The target is an SMI1 / KNR4 family protein from Priestia.

Target sequence: MITWETDEKEVSLETILDVEKAWDVLFPIYFMECVTKYHGGEPSADGFNVGKRECSFYQLLSFNQEKKDYILNVYHDLKCQLVDGIYPFGDDIADNHVCFDYRSNSQRPLIVFINHELAYENPESSIFFVAHSFEEFINGLYEEE

Starting minibinder sequence: MSKKYRVTLTKVTVSNDTLAEEPELFEFEVELEDGENTVTVEVDGEEKELEFDVYSEGTEANVQVLNSEYEDEDRTTSFSADAKLI

Predicted starting complex, target first:
Amino acid sequence: MITWETDEKEVSLETILDVEKAWDVLFPIYFMECVTKYHGGEPSADGFNVGKRECSFYQLLSFNQEKKDYILNVYHDLKCQLVDGIYPFGDDIADNHVCFDYRSNSQRPLIVFINHELAYENPESSIFFVAHSFEEFINGLYEEE
Amino acid sequence: MSKKYRVTLTKVTVSNDTLAEEPELFEFEVELEDGENTVTVEVDGEEKELEFDVYSEGTEANVQVLNSEYEDEDRTTSFSADAKLI
């Protein structure tokens, strides 16, 4: 079971719904339950794979609008490098992002990894499949050796 | 005890770790029991047997596709599913 460490205070459901409205999306329920308590947090196990590559998840983006890593600020900075329908929710330490991908299903987004360097050159080539759902992504995180 | 569900199956195809195609959705109705079920679906003009591990909660079911991936030389295809009671 993944546990989270965060310095952030809990946020209201209303705060999360404001982001849903700004992006015109529906967040997965499991994600909303997670971020109300643990936004800006680091998971107890952070390893995930993109194909054969081992990657490390750093933290969930913040829902605190006073933070530099506030989720809407991050999206604003990235959106010219993202394909429409893709929205960040977490990052690694190298400015890559783990994102919801709503292009195929507005009710259940895929989880994708966005390679920062590739996105700069061609957003469409930067998108790598990670998981079929946020819950699958979180449950698949492993301890790195 | 089996119940009738509307299943939405999501097919993802990846080449060289990137999405090779837009993900595809398939909807169908099927009777499922709690626990493991074998379900035949048509994928790419061929019938495939998928194994669904089902845990029902009220009007919905949590479904895991147990044999969810297969590989062809340059591509990996994987599946996930949602189920709703009808």
């Amino acid at each position: 079971m993944i546990t989270w460490e965060t310095d952030e205070k809990e946020v209201s459901l209303e705060t999360i719904l404001d982001v849903e409205k700004a992006w015109d999306v529906l967040f997965p329920i499991y994600f909303m339950e997670c971020v109300t308590k643990y936004h800006g947090g680091e998971p107890s196990a952070d390893g995930f794979n993109v194909g054969k590559r081992e990657c490390s998840f750093y933290q969930l983006l913040s829902f605190n609008q006073e933070k530099k890593d506030y989720i809407l600020n991050v999206y604003h900075d990235l959106k010219c490098q993202l394909v429409d329908g893709i929205y960040p929710f977490g990052d690694d330490i190298a400015d890559n992002h783990v994102c919801f991908d709503y292009r195929s299903n507005s009710q259940r987004p895929l989880i994708v990894f966005i390679n920062h360097e590739l996105a700069y050159e061609n957003p469409e080539s930067s998108i790598f499949f990670v998981a079929h759902s946020f819950e699958e992504f979180i449950n698949g995180l492993y301890e790195e050796e | 005890m089996s119940k009738k569900y509307r299943v939405t199956l999501t097919k993802v195809t990846v080449s060289n770790d990137t999405l090779a195609e837009e993900p595809e959705l398939f909807e169908f109705e099927v009777e499922l029991e709690d626990g493991e079920n074998t379900v035949t679906v048509e994928v790419d003009g061929e019938e495939k047997e998928l194994e669904f591990d089902v845990y029902s909660e009220g009007t919905e079911a949590n479904v895991q596709v147990l044999n969810s991936e297969y590989e062809d030389e340059d591509r990996t295809t994987s599946f996930s599913a949602d189920a709703k009671l009808i």

All structures and binding outcomes here come from computed models of the interface, not from measurements.

## Trial 1: P23D/S78A

The starting design serves as the template, the best design so far. Its P23 rests against target S104 and L110, and its S78 hydrogen-bonds to target H132. P23D/S78A is strongly disfavored by the calculation and is dropped. The variant has no reliable placement on the target. A charge beside leucine or the loss of a hydroxyl could each be responsible.

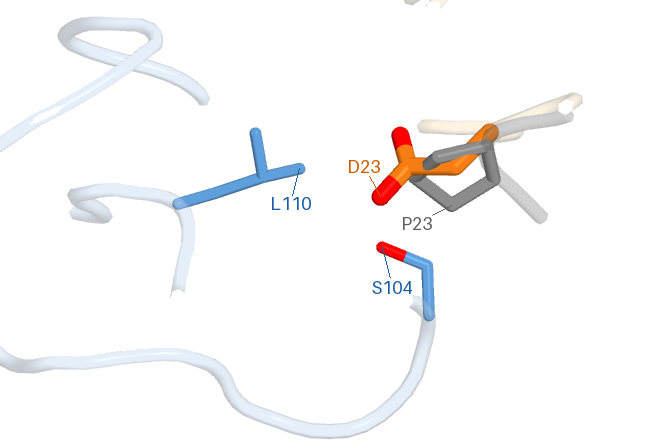
P23D overlaid on the template's pose, with the old side chain gray, the new one orange, and target S104 and L110 blue. These views use one predicted model apiece and draw its polar contacts as dashes; a bond that most other predictions lack is treated as absent in the text.

## Trial 2: D17L/T18F

D17L/T18F makes a binder loop more hydrophobic where D17 touches target G51 and T18 touches target F128. The pair is predicted to diminish binding, so the template stays. The new contacts are uncertain, though the loop may not accommodate this much bulk.

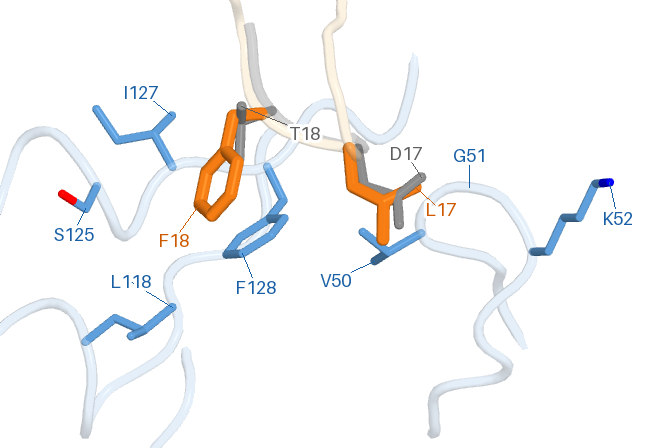
D17L/T18F near target G51, K52, I127 and F128.

## Trial 3: D17I/L19M

Binder D17 lies against target G51, and binder L19 against target F129. D17I/L19M leaves predicted binding about the same and is not kept. Both new side chains only graze target F128, and binder V12 loses contact with target L110. Hydrophobic groups probably offer little unless they fit closely.

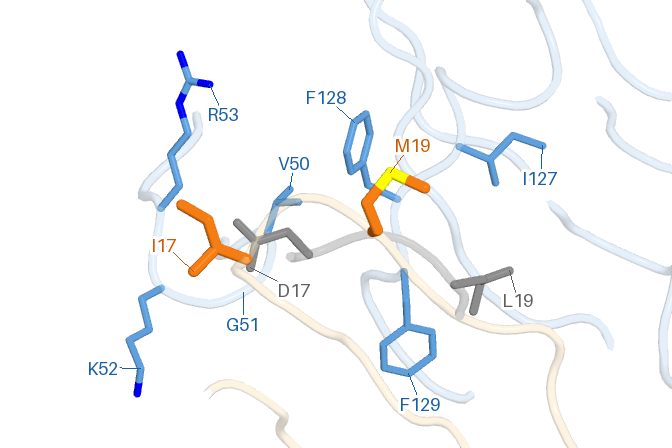
D17I/L19M near target G51, F128 and F129.

## Trial 4: T10D/E22R

T10D/E22R alters binder T10, which brushes target L110 and H132, and binder E22, which has no lasting partner. The calculation disfavors the pair, and it is discarded. No dependable pose emerges. Aspartate may be costly to strip of water beside target L110, but the charge reversal could also matter.

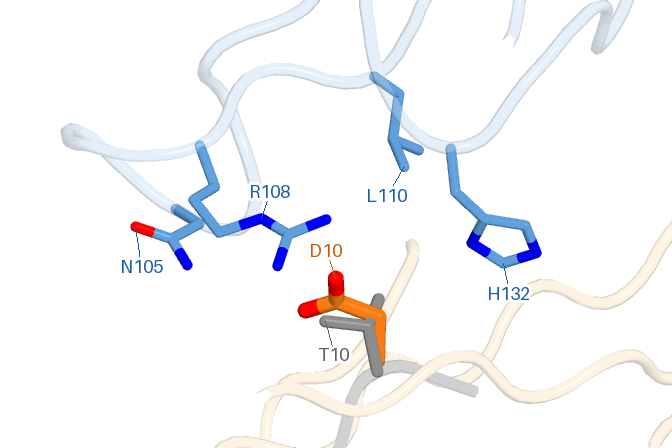
T10D near target N105, R108, L110 and H132.

## Trial 5: S78A

S78A alone removes the binder hydroxyl that hydrogen-bonds to target H132. Predicted binding diminishes sharply, and serine stays. The model can no longer place the binder with confidence. Because alanine adds no bulk, the missing hydrogen bond is the likely cause. This change could account for the first trial's result, leaving the effect of P23D unknown.

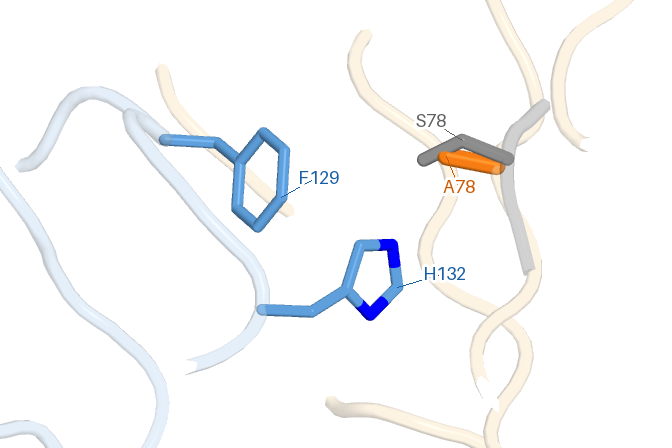
S78A overlaid on the template's pose, beside target F129 and H132.

## Trial 6: L66Y/S80N

Binder L66 sits in a loop without regular target contact, while binder S80 touches and hydrogen-bonds to target H132. L66Y/S80N is disfavored by the calculation and set aside. The pose is uncertain. Asparagine may be too large for this spot, although its effect cannot be separated from the tyrosine's.

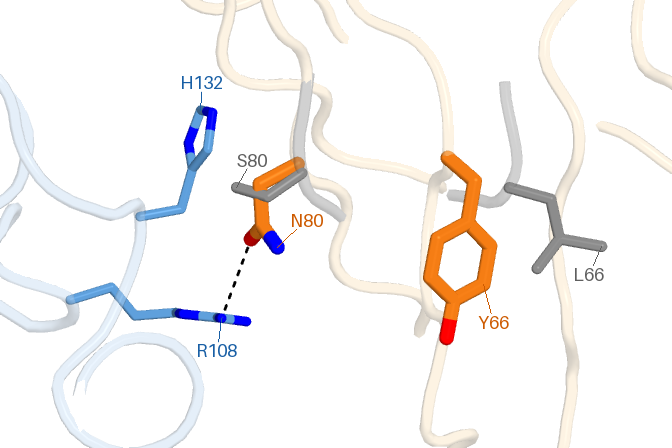
L66Y/S80N, shown with target R108 and H132.

## Trial 7: S78M/S80E

S78M/S80E replaces the binder serines that hydrogen-bond to target H132 with longer side chains. This is predicted to diminish binding greatly, and neither change is kept. No convincing arrangement is found. Methionine cannot reproduce the hydroxyl's bond, and either replacement might push the strand away from the histidine.

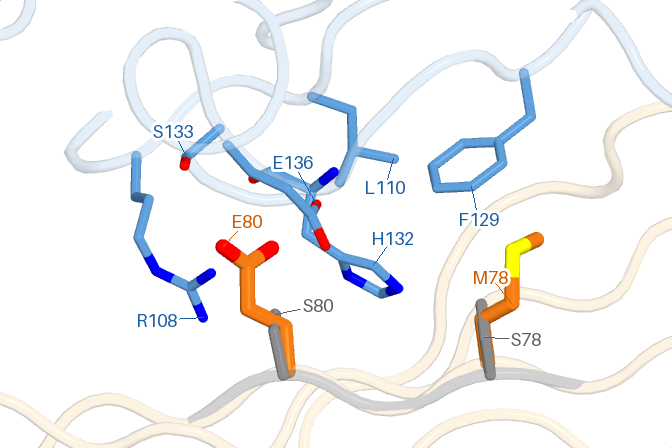
S78M/S80E overlaid on the template's pose, near target R108, F129, H132 and E136.

## Trial 8: N16D/E31T

Neither binder N16, in a loop, nor E31, on the second strand, touches the target consistently. The calculation is essentially indifferent to N16D/E31T, so the template stands. Binder D16 skims target F128, and binder D17 gains a hydrogen bond between its backbone and that of target F129, while binder L19 loses contact with that same residue. The gain and loss may cancel.

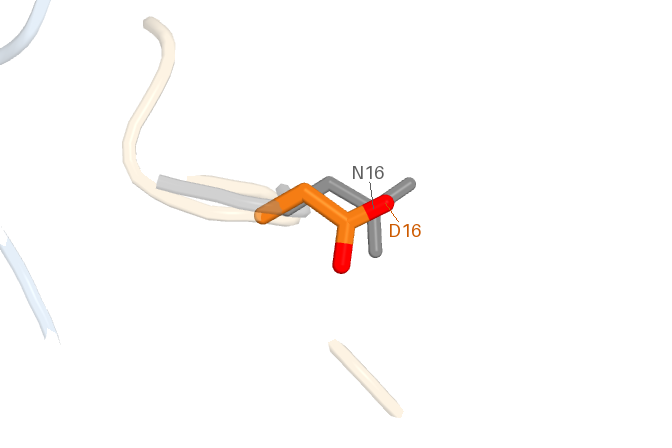
N16D, with no target residue close enough to be drawn.

## Trial 9: V12I/S78F

Binder V12 nestles among target L110, F129 and H132, the histidine that binder S78 bonds to. V12I/S78F enlarges both side chains. The calculation strongly disfavors it, and it is dropped. Its contacts cannot be assigned reliably. Losing the serine hydroxyl would be explanation enough, so little can be inferred about isoleucine.

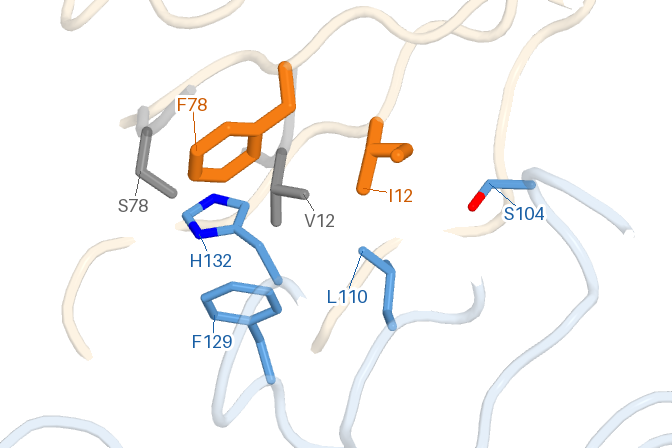
V12I/S78F near target S104, L110, F129 and H132.

## Trial 10: V12N/L25E

V12N/L25E puts polar groups where binder V12 meets target L110, F129 and H132, and binder L25 meets target S104 and N105. Predicted binding diminishes steeply, leaving the template unchanged. No trustworthy pose results, even with binder S78 intact. This suggests that nonpolar packing matters at one or both positions, since buried polar groups need partners to replace the water they give up.

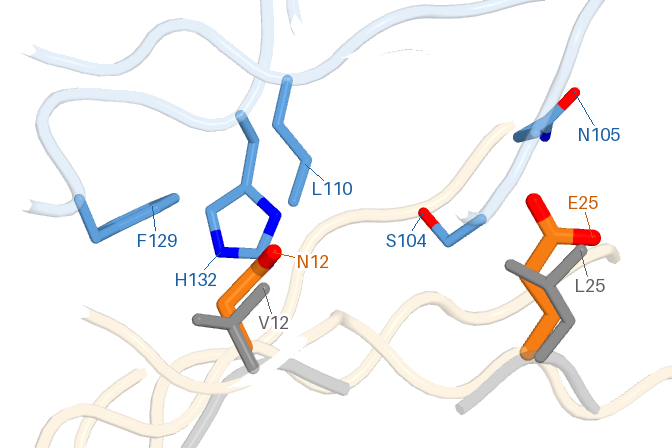
V12N/L25E overlaid on the template's pose, near target S104, N105, L110, F129 and H132.

## Trial 11: V12I/S78Y

V12I/S78Y enlarges binder V12, against target L110, F129 and H132, and swaps the serine bonded to H132 for another hydroxyl-bearing residue. The pair is heavily disfavored by the calculation and is not retained. The binder's placement is unresolved. Tyrosine holds its hydroxyl much farther from the backbone, so it probably cannot stand in for serine.

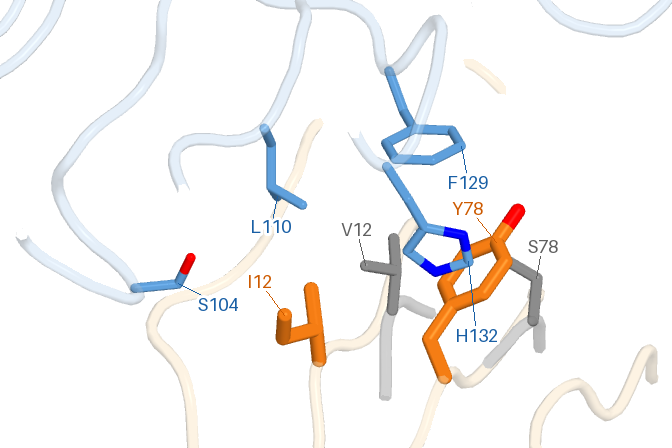
V12I/S78Y near target S104, L110, F129 and H132.

## Trial 12: S80G

S80G removes a binder side chain that lies against target H132 and hydrogen-bonds to it. The change is predicted to boost binding greatly, and this variant becomes the template. Binder G80 now bonds to H132 through its backbone. Elsewhere, binder D17 and L19 lose their contacts with target G51 and F129, respectively.

Glycine may give the histidine room to approach the main chain. That would fit the poorer predictions with asparagine and glutamate here, though both came with other changes. Neighboring serines that touch the same target residue can evidently play very different roles.

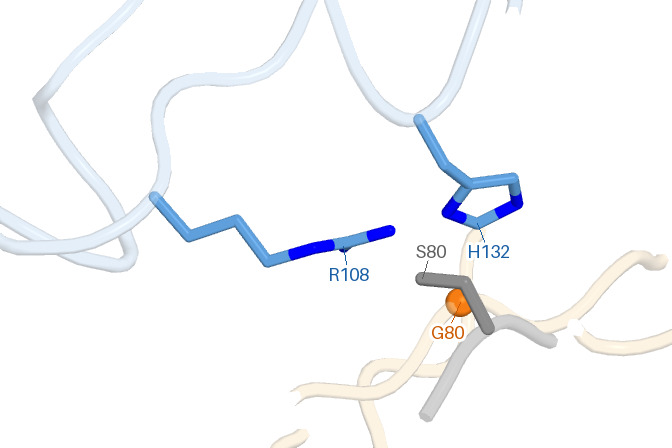
S80G beside target R108 and H132.

## Trial 13: P23I/F79L

In the new template, binder P23 contacts target S104, and binder F79 only brushes target H132. The calculation strongly disfavors P23I/F79L, so both original residues stay. The variant lacks a credible pose, and the modest old contacts do not explain so large an effect. Either residue may help maintain the binder's own shape.

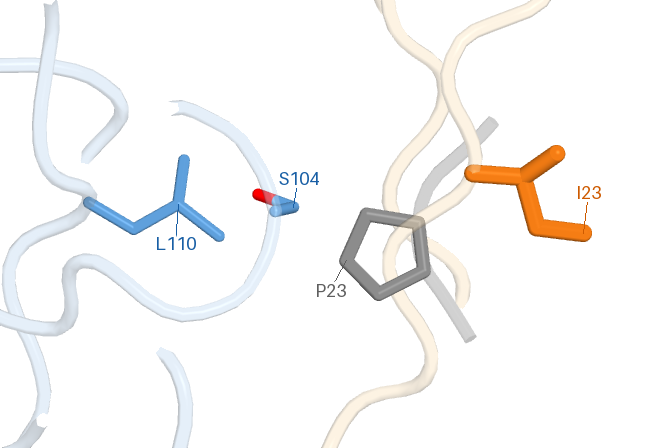
P23I overlaid on the template's pose, near target S104 and L110.

## Trial 14: F79V/D82P

F79V/D82P alters the binder's seventh strand, where F79 grazes target H132 and D82 leans on target R108. Binding is predicted to diminish sharply, and the pair is discarded. The model settles on no clear complex. Proline lacks a backbone amide hydrogen and may disrupt the strand, while the smaller valine may loosen the fold.

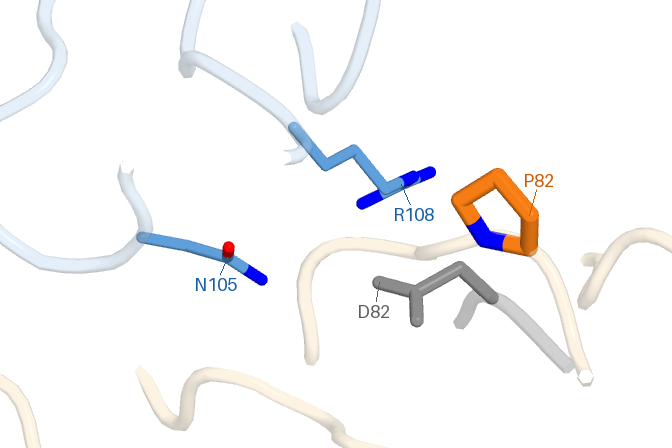
D82P overlaid on the template's pose, near target N105 and R108.

## Trial 15: D17E/S78E

Binder D17 now touches target V50 and F128, while binder S78 still bonds to target H132. D17E/S78E is strongly disfavored by the calculation, and the template holds. The new contacts are too uncertain to read. As in every other variant that replaces S78, losing the short, well-placed hydroxyl is a likely cause.

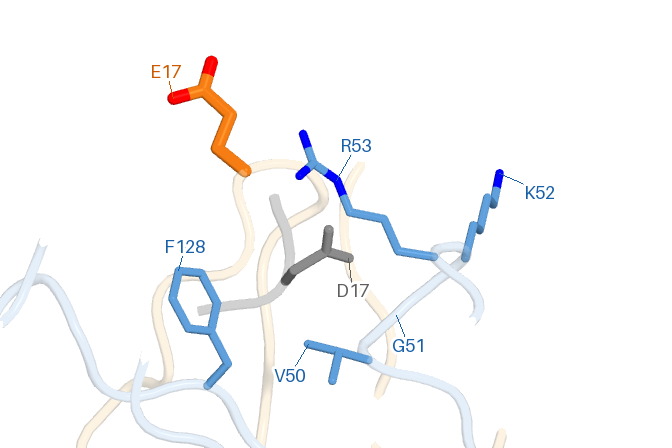
D17E overlaid on the template's pose, near target V50, G51, K52 and F128.

## Trial 16: E21F/D82F

E21F/D82F exchanges two acidic binder residues for aromatic ones. E21, on the second strand, has no stable target contact, and D82 rests on target R108. The pair is predicted to boost binding greatly and joins S80G in the template.

The pose shifts. Binder F21 settles against target V112, I127, F128 and F129, and binder F82 lies against target N105 and R108. Binder L19 picks up target V50 and F128, which binder D17 and T18 respectively release, and binder E60 forms a salt bridge with target R108. F21 plausibly covers a hydrophobic patch that glutamate does not suit, while an aromatic ring at 82 is a reasonable partner for arginine. Neither change is tested alone, so the credit belongs to the pair.

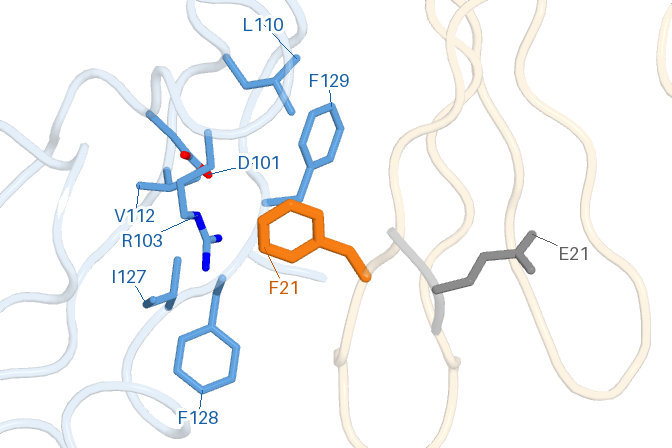
E21F with the old binder overlaid on the new pose, near target V112, I127, F128 and F129.

## What the target wants

The best design overall carries E21F/S80G/D82F. Its interface is modelled with confidence, and its predicted binding is far better than the starting design's.

Final sequence: MSKKYRVTLTKVTVSNDTLAFEPELFEFEVELEDGENTVTVEVDGEEKELEFDVYSEGTEANVQVLNSEYEDEDRTTSFGAFAKLI

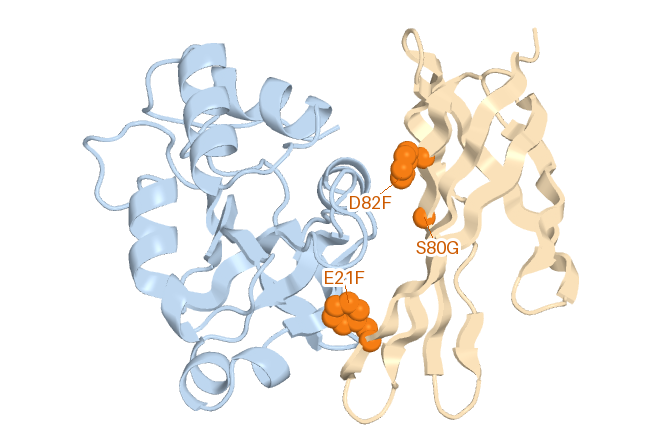
The final complex, with the target pale blue, the binder pale orange and the side chains that differ from the start as orange spheres.

The predictions favor small, precisely placed groups around target H132. Binder position 78 calls for serine, which in the final model bonds to the histidine through both side chain and backbone. Glycine is preferred at binder position 80, probably for the room it leaves, since its own hydrogen bond is not evident in the final pose.

Elsewhere they favor mostly nonpolar packing. Binder V12, V14, L19 and F21 cover the target's hydrophobic surface of V50, L110, V112, I127, F128 and F129. Binder P23 and L25 extend the interface to target S104 and N105, and target R108 is met by the binder's aromatic F82 and acidic E60.

The clearest thing to avoid is replacing binder S78. On the weaker evidence of paired changes, the predictions also disfavor polar replacements at binder positions 12 and 25, larger side chains at 80, and disturbing P23 and F79 or putting proline at 82. Extra hydrophobicity at binder positions 17 and 18 brings no predicted gain, which suggests that nonpolar side chains help only where they fit closely against the target.